# Varying a nanobody against a rhodanese-related sulfurtransferase

Our target is a rhodanese-related sulfurtransferase from Acidobacteriaceae.

Target sequence: MPMPNTDHLEWLETWYQEQCNGEWEHSHGVHLDTLDESGWQLTINLTGTSAEHIAPRKLAFDSPAGDWITCTLAGGRFEGSGDPRKLEQIIGVFRRWVDAPAASRP

Starting nanobody, numbered sequentially along the chain: QVQLVESGGGLVQPGGSLRLSCAASGFTLDDGVMIWVRQAPGKGPEWIAYIFVDGSTYRDDSTKGRFTISRDNAKNTLYLQMTSLKPEDTALYYCARAGESLRSLDYRGPGTQVTVSS

Predicted complex (target, then binder):
Amino acid sequence: MPMPNTDHLEWLETWYQEQCNGEWEHSHGVHLDTLDESGWQLTINLTGTSAEHIAPRKLAFDSPAGDWITCTLAGGRFEGSGDPRKLEQIIGVFRRWVDAPAASRP
Amino acid sequence: QVQLVESGGGLVQPGGSLRLSCAASGFTLDDGVMIWVRQAPGKGPEWIAYIFVDGSTYRDDSTKGRFTISRDNAKNTLYLQMTSLKPEDTALYYCARAGESLRSLDYRGPGTQVTVSS
């Protein structure tokens, strides 16, 4: 049985390489930081990339058990943050939004 | 129009099993975080299991090992497999989608009743 494709980091590496054009990667590319309280923040500049014109989307989730993730795609920018165990899930949300973008809203 | 419709509830004896279904229309299940929530009479809502965009799943500690969330993207249907049911599992079970704000749910179904009678 084939394994599910859950290697979102490899996907991001490939996506990043595909966006490099001698200009985009030098200005505001991809940023990964830790949060003051604990957790992750991933920011991706979409201006000049294949994802530049993807329709805006938001996702926010915060369970009573302390699992949380917040992602937005708007204004030429992806911003994702989450608890210490959500880094891969943040990348996975970006991957999903790039691979299957939202339809334009009526 | 967005719709979530649960089914599969009913009366079951302690130790029994049920599989709940949640059929979605008007959006695709893998676009957001989907949640199974239960609510017993006189109690607040309890988030029991959820599935992320990439298919990874999490569940509440109190149901660990007994309840499994899954989805079938081709049928746009969410499932909750429940085993080893106990009287305290008696509740209205509904599926929901996480909203755009923390702790918010932007859509939920009417629910399906699960009654575990000793």

Every structure and binding outcome we discuss is computed, and none is measured.

## Round 1: Positions 98 and 103

Grafting Ala98 to Ile and Arg103 to Tyr onto the starting nanobody, our running best, loosens its predicted grip. In the original CDR3 loop, Ala98 grazes the target's Ala60 and Phe61, while Arg103 forms a salt bridge and a hydrogen bond with target Asp62. The variant cannot be placed reliably, and we cannot separate the two substitutions.

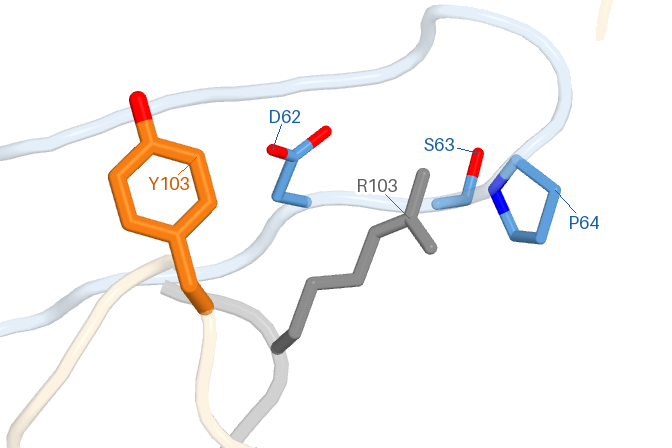
Arg103 to Tyr, with the old side chain gray, the new one orange, and target Asp62, Ser63 and Pro64 blue. Dashes in these pictures mark polar contacts in a single prediction; the discussion ignores those that don't recur across predictions.

## Round 2: Position 99

When Gly99 to Asp is applied, binding is expected to weaken. This CDR3 glycine hydrogen-bonds, backbone to backbone, with Ala60 in a target strand. We get no dependable pose with aspartate, but such close pairing may leave little room for a side chain.

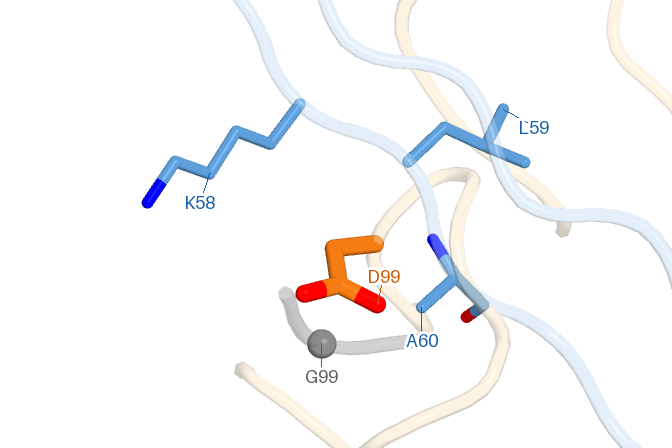
Gly99 to Asp, overlaid on the earlier pose beside target Lys58, Leu59 and Ala60.

## Round 3: Positions 99 and 103

After Gly99 to Ser and Arg103 to Trp, predicted binding deteriorates. The original residues hold the target's Ala60 and Asp62, and where their replacements sit is uncertain. Either substitution could disturb how CDR3 lies along that strand.

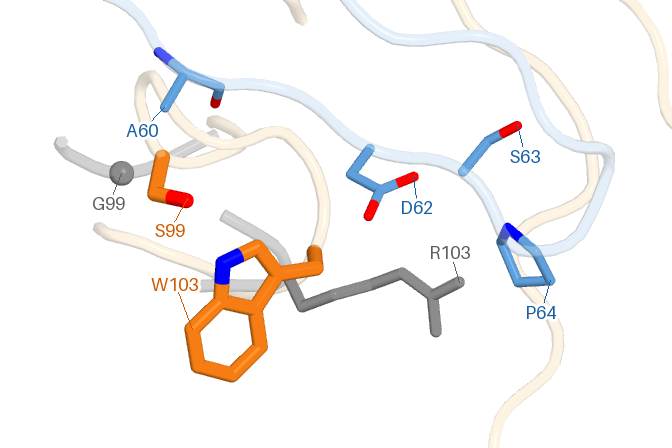
Gly99 to Ser and Arg103 to Trp, overlaid on the earlier pose near target Ala60 and Asp62.

## Round 4: Position 98

The Ala98 to Trp variant seems, in the prediction, to bind less strongly than the running best. Alanine only brushes the target's Ala60 and Phe61, so you might imagine space to fill. Yet tryptophan yields no convincing complex, which suggests its double ring is too large here.

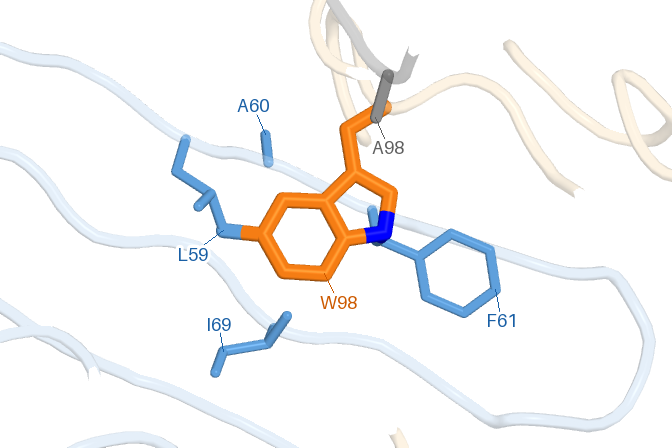
Ala98 to Trp near target Leu59, Ala60, Phe61 and Ile69.

## Round 5: Positions 50 and 101

Next come Tyr50 to Lys and Ser101 to Phe, predicted to bind more loosely than the running best. Tyr50, in CDR2, rests against target Phe61 and hydrogen-bonds to target Ser63 and Asp67, whereas Ser101 hardly reaches target Ala60. I suspect the loss of tyrosine's ring and hydroxyl, though with paired substitutions and no reliable pose, that is an inference.

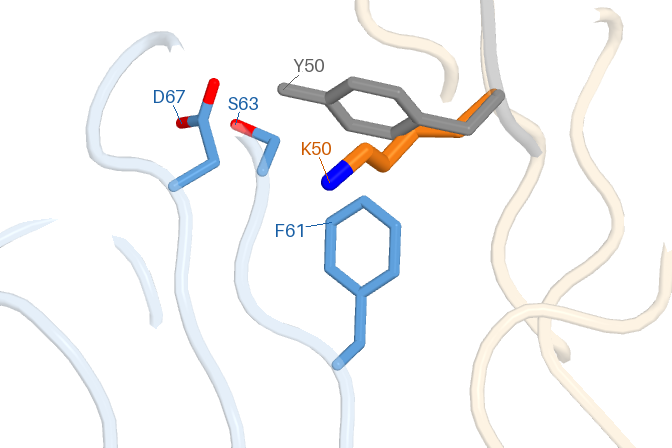
Tyr50 to Lys, overlaid on the earlier pose beside target Phe61, Ser63 and Asp67.

## Round 6: Positions 53 and 58

Our model suggests that Val53 to Tyr with Tyr58 to Glu hinders recognition. In CDR2, Val53 leans on target Arg96, and Tyr58 on target Asp67 and Lys86. The new contacts are unresolved, but tyrosine might crowd the target's helix, or glutamate might repel its Asp67.

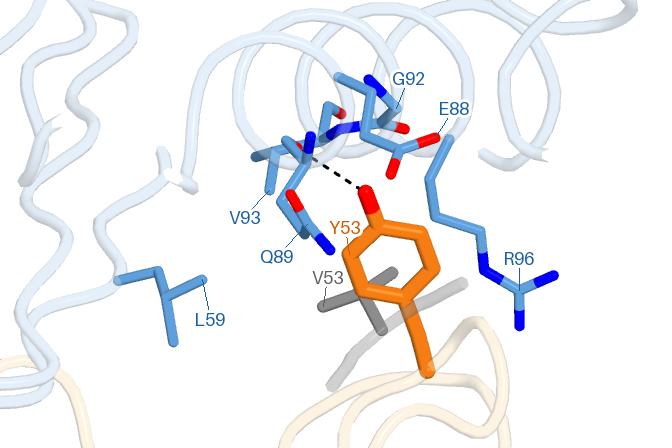
Val53 to Tyr near target Leu59, Gln89, Val93 and Arg96.

## Round 7: Positions 30 and 50

Grafting Asp30 to Trp and Tyr50 to Arg onto the running best loosens its modelled grip. Asp30, in CDR1, makes a salt bridge with target Arg96, which tryptophan cannot do. Arginine, meanwhile, lacks the aromatic ring that meets target Phe61. Either loss could matter, and no trustworthy pose emerges.

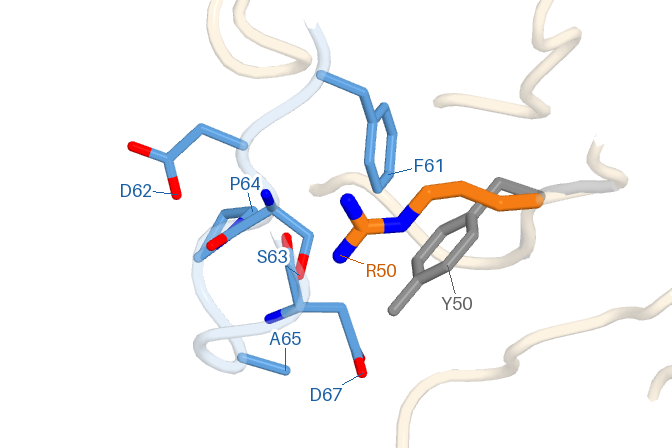
Tyr50 to Arg, overlaid on the earlier pose near target Phe61, Ser63 and Asp67.

## Round 8: Position 103

When Arg103 to Tyr is applied alone, contact with the target is predicted to weaken. So this half of our opening pair is unfavorable by itself. Its placement is uncertain, but a bulky ring may be a poor substitute for arginine's polar contacts with target Asp62.

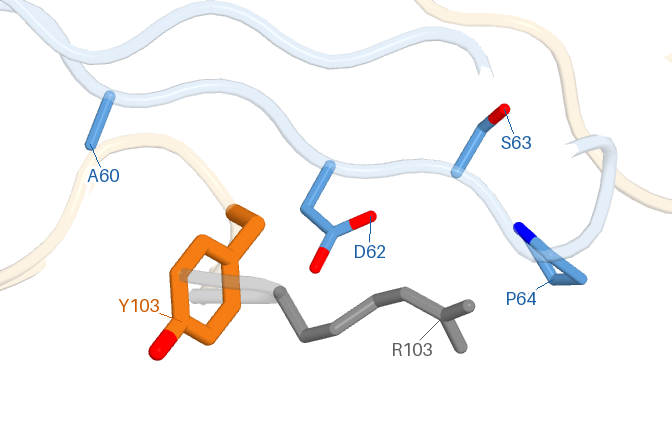
Arg103 to Tyr near target Ala60, Asp62, Ser63 and Pro64.

## Round 9: Positions 53 and 98

After Val53 to Ala and Ala98 to Leu, computed binding deteriorates. Trimming valine may sacrifice packing against target Arg96, while leucine may crowd target Ala60 and Phe61. Without a credible structure, both readings stay open.

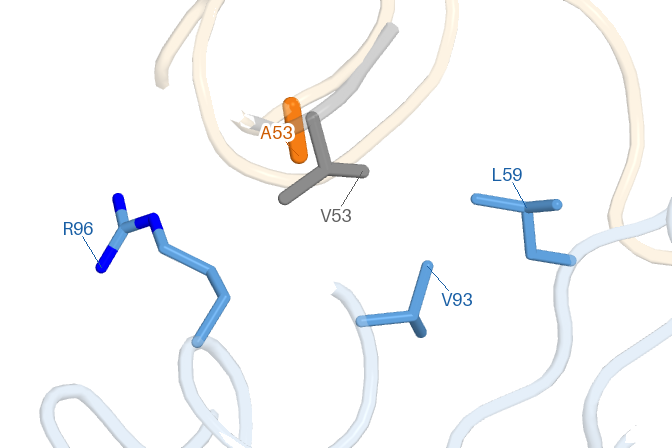
Val53 to Ala, overlaid on the earlier pose beside target Leu59, Val93 and Arg96.

## Round 10: Positions 35 and 52

With Ile35 to Tyr and Phe52 to Trp, the modelled nanobody seems to bind less strongly than the running best. Both original residues press against target Phe61, and Phe52 also meets target Ile69, Lys86 and Gln89. Enlarging both may overfill this cluster, although the variant has no settled pose.

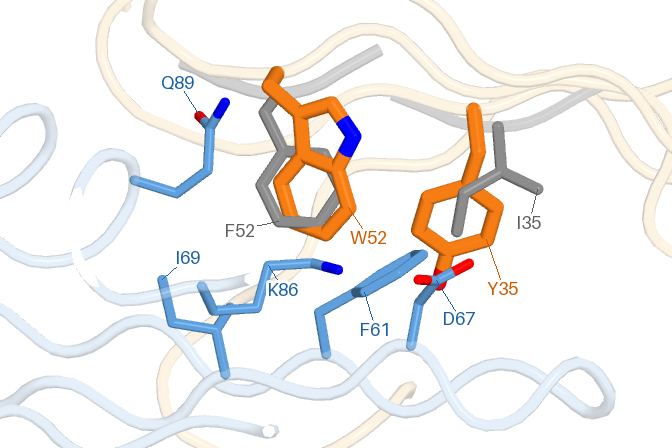
Ile35 to Tyr and Phe52 to Trp near target Phe61, Ile69, Lys86 and Gln89.

## Round 11: Positions 100 and 103

Now take Glu100 to Lys with Arg103 to Leu: probably looser than the running best, says the prediction. Glu100 lies against target Lys58, where lysine would bring like charges together, and leucine's side chain cannot hydrogen-bond to target Asp62. Both explanations are plausible, but we have no firm pose to check.

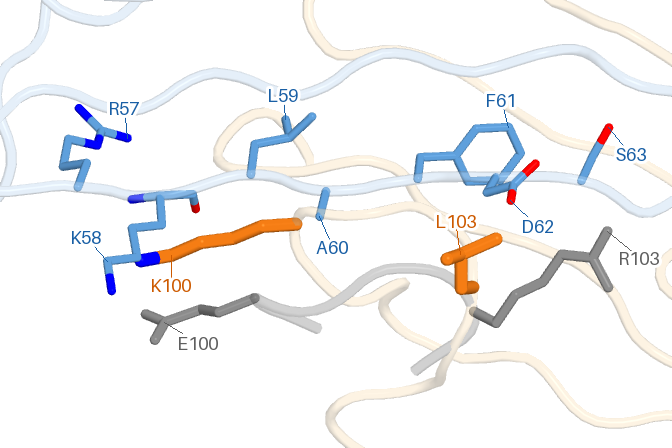
Glu100 to Lys and Arg103 to Leu, overlaid on the earlier pose near target Lys58 and Asp62.

## Round 12: Position 33

Our model suggests that Val33 to Ile enhances recognition. This CDR1 valine touches target Phe61, and isoleucine keeps that contact while also reaching target Leu59. One extra carbon apparently covers more of the strand's hydrophobic face. We carry this variant forward as the running best.

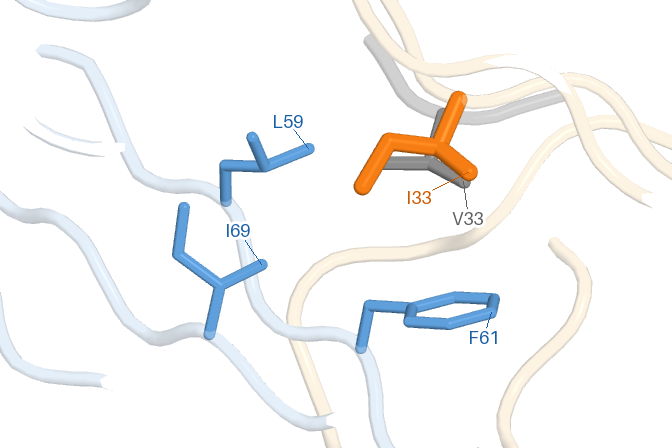
Val33 to Ile beside target Leu59, Phe61 and Ile69.

## Round 13: Positions 53 and 103

Grafting Val53 to Leu and Arg103 to Ser onto the running best greatly improves its predicted grip. Leucine, like valine, lies against target Arg96, and its extra length may suit that helix. Serine gives up arginine's salt bridge and its bonds to the target backbone, but still hydrogen-bonds to target Asp62.

Notice that the salt bridge is dispensable here. We cannot divide the credit, and both substitutions join the running best.

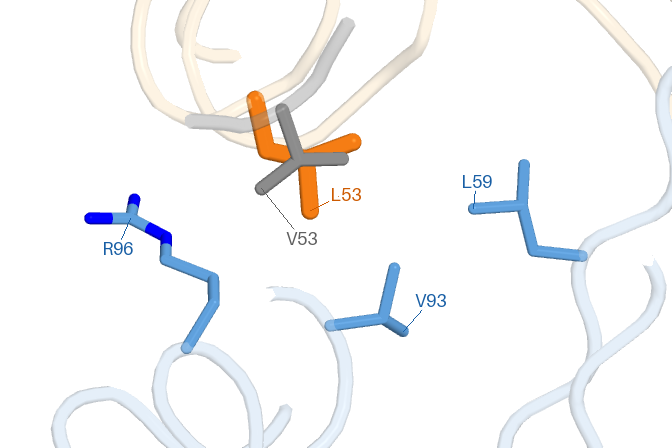
Val53 to Leu beside target Leu59, Val93 and Arg96.

## Round 14: Positions 33 and 52

When Ile33 to Val and Phe52 to Trp are applied, binding is expected to weaken sharply. Valine still touches target Leu59 and Phe61, and tryptophan keeps phenylalanine's partners while adding target Ile69.

Elsewhere, however, the binder loses hydrogen bonds from Asp54 to target Gln89 and from Ser103 to target Asp62, and its Tyr58 leaves target Lys86. The larger ring may shift the binder, though we have also undone a favorable substitution. We keep Ile33 and Phe52.

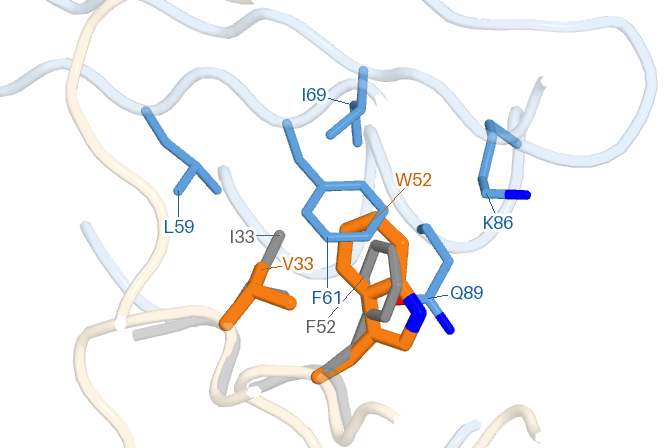
Ile33 to Val and Phe52 to Trp near target Leu59, Phe61, Ile69, Lys86 and Gln89.

## Round 15: Position 54

After Asp54 to His, predicted binding deteriorates severely. This CDR2 aspartate sits against target His8 and hydrogen-bonds to both it and target Gln89. Histidine gives no reliable pose, perhaps because its ring cannot bridge those partners as a compact carboxylate does.

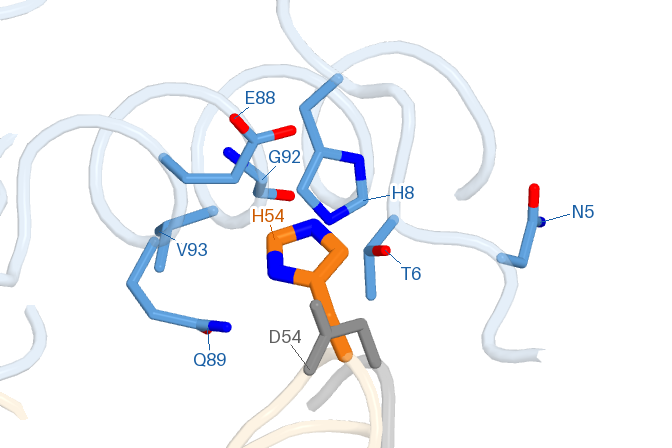
Asp54 to His, overlaid on the earlier pose near target His8 and Gln89.

## Round 16: Position 54

The Asp54 to Leu variant appears, by computation, to bind far less strongly than the running best. Leucine touches target His8 and Gly92, but both hydrogen bonds disappear. Nonpolar packing seems a poor exchange for them, and Asp54 stays.

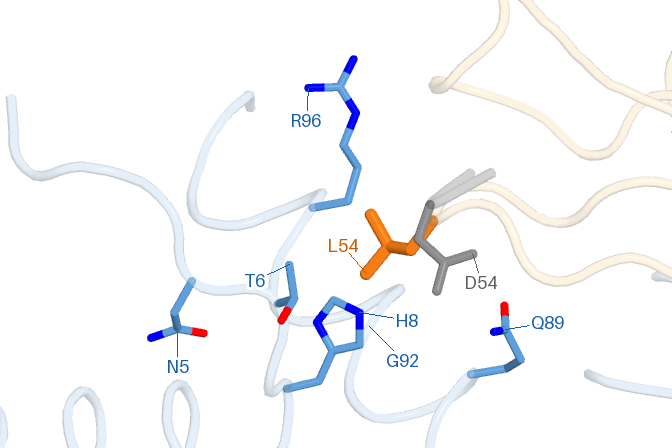
Asp54 to Leu near target His8, Gln89 and Gly92.

## Round 17: Positions 32 and 101

Consider Gly32 to Tyr with Ser101 to Tyr, predicted to bind more tightly than the running best. Position 32, in CDR1, makes no consistent target contact before or after. Tyr101 skims target Ala60, as serine does, and now Lys58 too, while the binder's Ser103 gains a backbone hydrogen bond to target Asp62. The loops may settle differently, but these contacts do not fully explain the gain. We keep both substitutions.

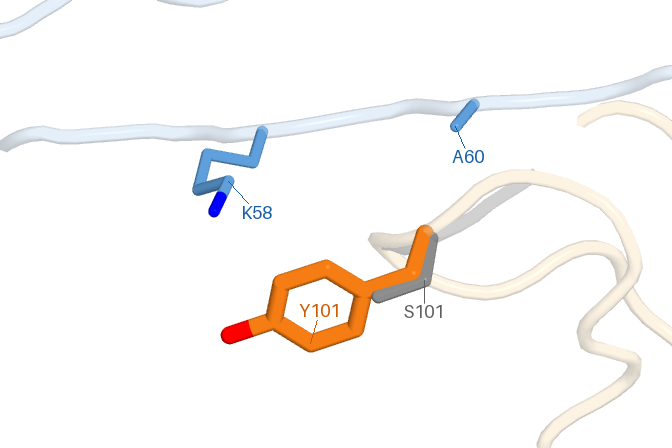
Ser101 to Tyr beside target Lys58 and Ala60.

## What this target wants from a binder

Our overall best carries Gly32 to Tyr, Val33 to Ile, Val53 to Leu, Ser101 to Tyr and Arg103 to Ser. It is predicted to bind far better than the start, with a confidently modelled interface.

Final sequence: QVQLVESGGGLVQPGGSLRLSCAASGFTLDDYIMIWVRQAPGKGPEWIAYIFLDGSTYRDDSTKGRFTISRDNAKNTLYLQMTSLKPEDTALYYCARAGEYLSSLDYRGPGTQVTVSS

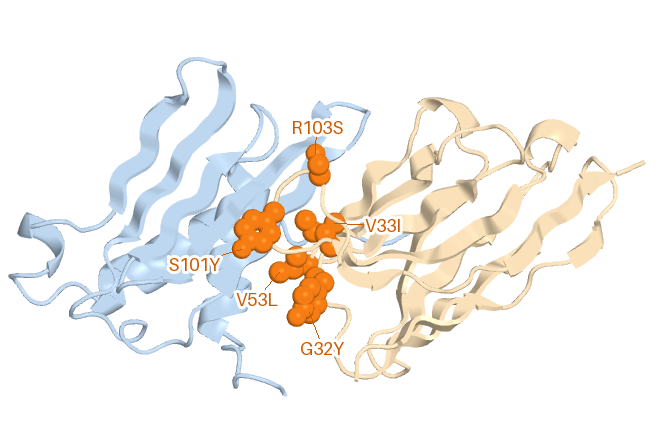
The final complex, with the target pale blue, the binder pale orange, and side chains that differ from the start as orange spheres.

The predictions favor a fitted hydrophobic cluster around target Phe61, supplied by the binder's Ile33, Ile35, Trp47, Tyr50, Phe52, Ala98 and Leu102. Beside it, they favor medium aliphatic side chains: Ile33 reaches target Leu59, and Leu53 meets target Leu59, Val93 and Arg96.

Around that core, they favor matched polar groups. The binder's Asp30 and Asp31 pair with target Arg96, and Asp31 also with target Arg57. Its Asp54 bridges target His8 and Gln89, and its Tyr50 bonds to target Ser63 and Asp67. In CDR3, Gly99 pairs with the backbone of target Ala60, and small, polar Ser103 suffices for target Asp62.

The clearest things to avoid are those predicted to hurt on their own: histidine or leucine at binder position 54, tryptophan at 98, aspartate at 99 and tyrosine at 103. Positive charges at 50 and 100 and larger side chains at 35 and 52 also look unfavorable, though we have seen those only in pairs.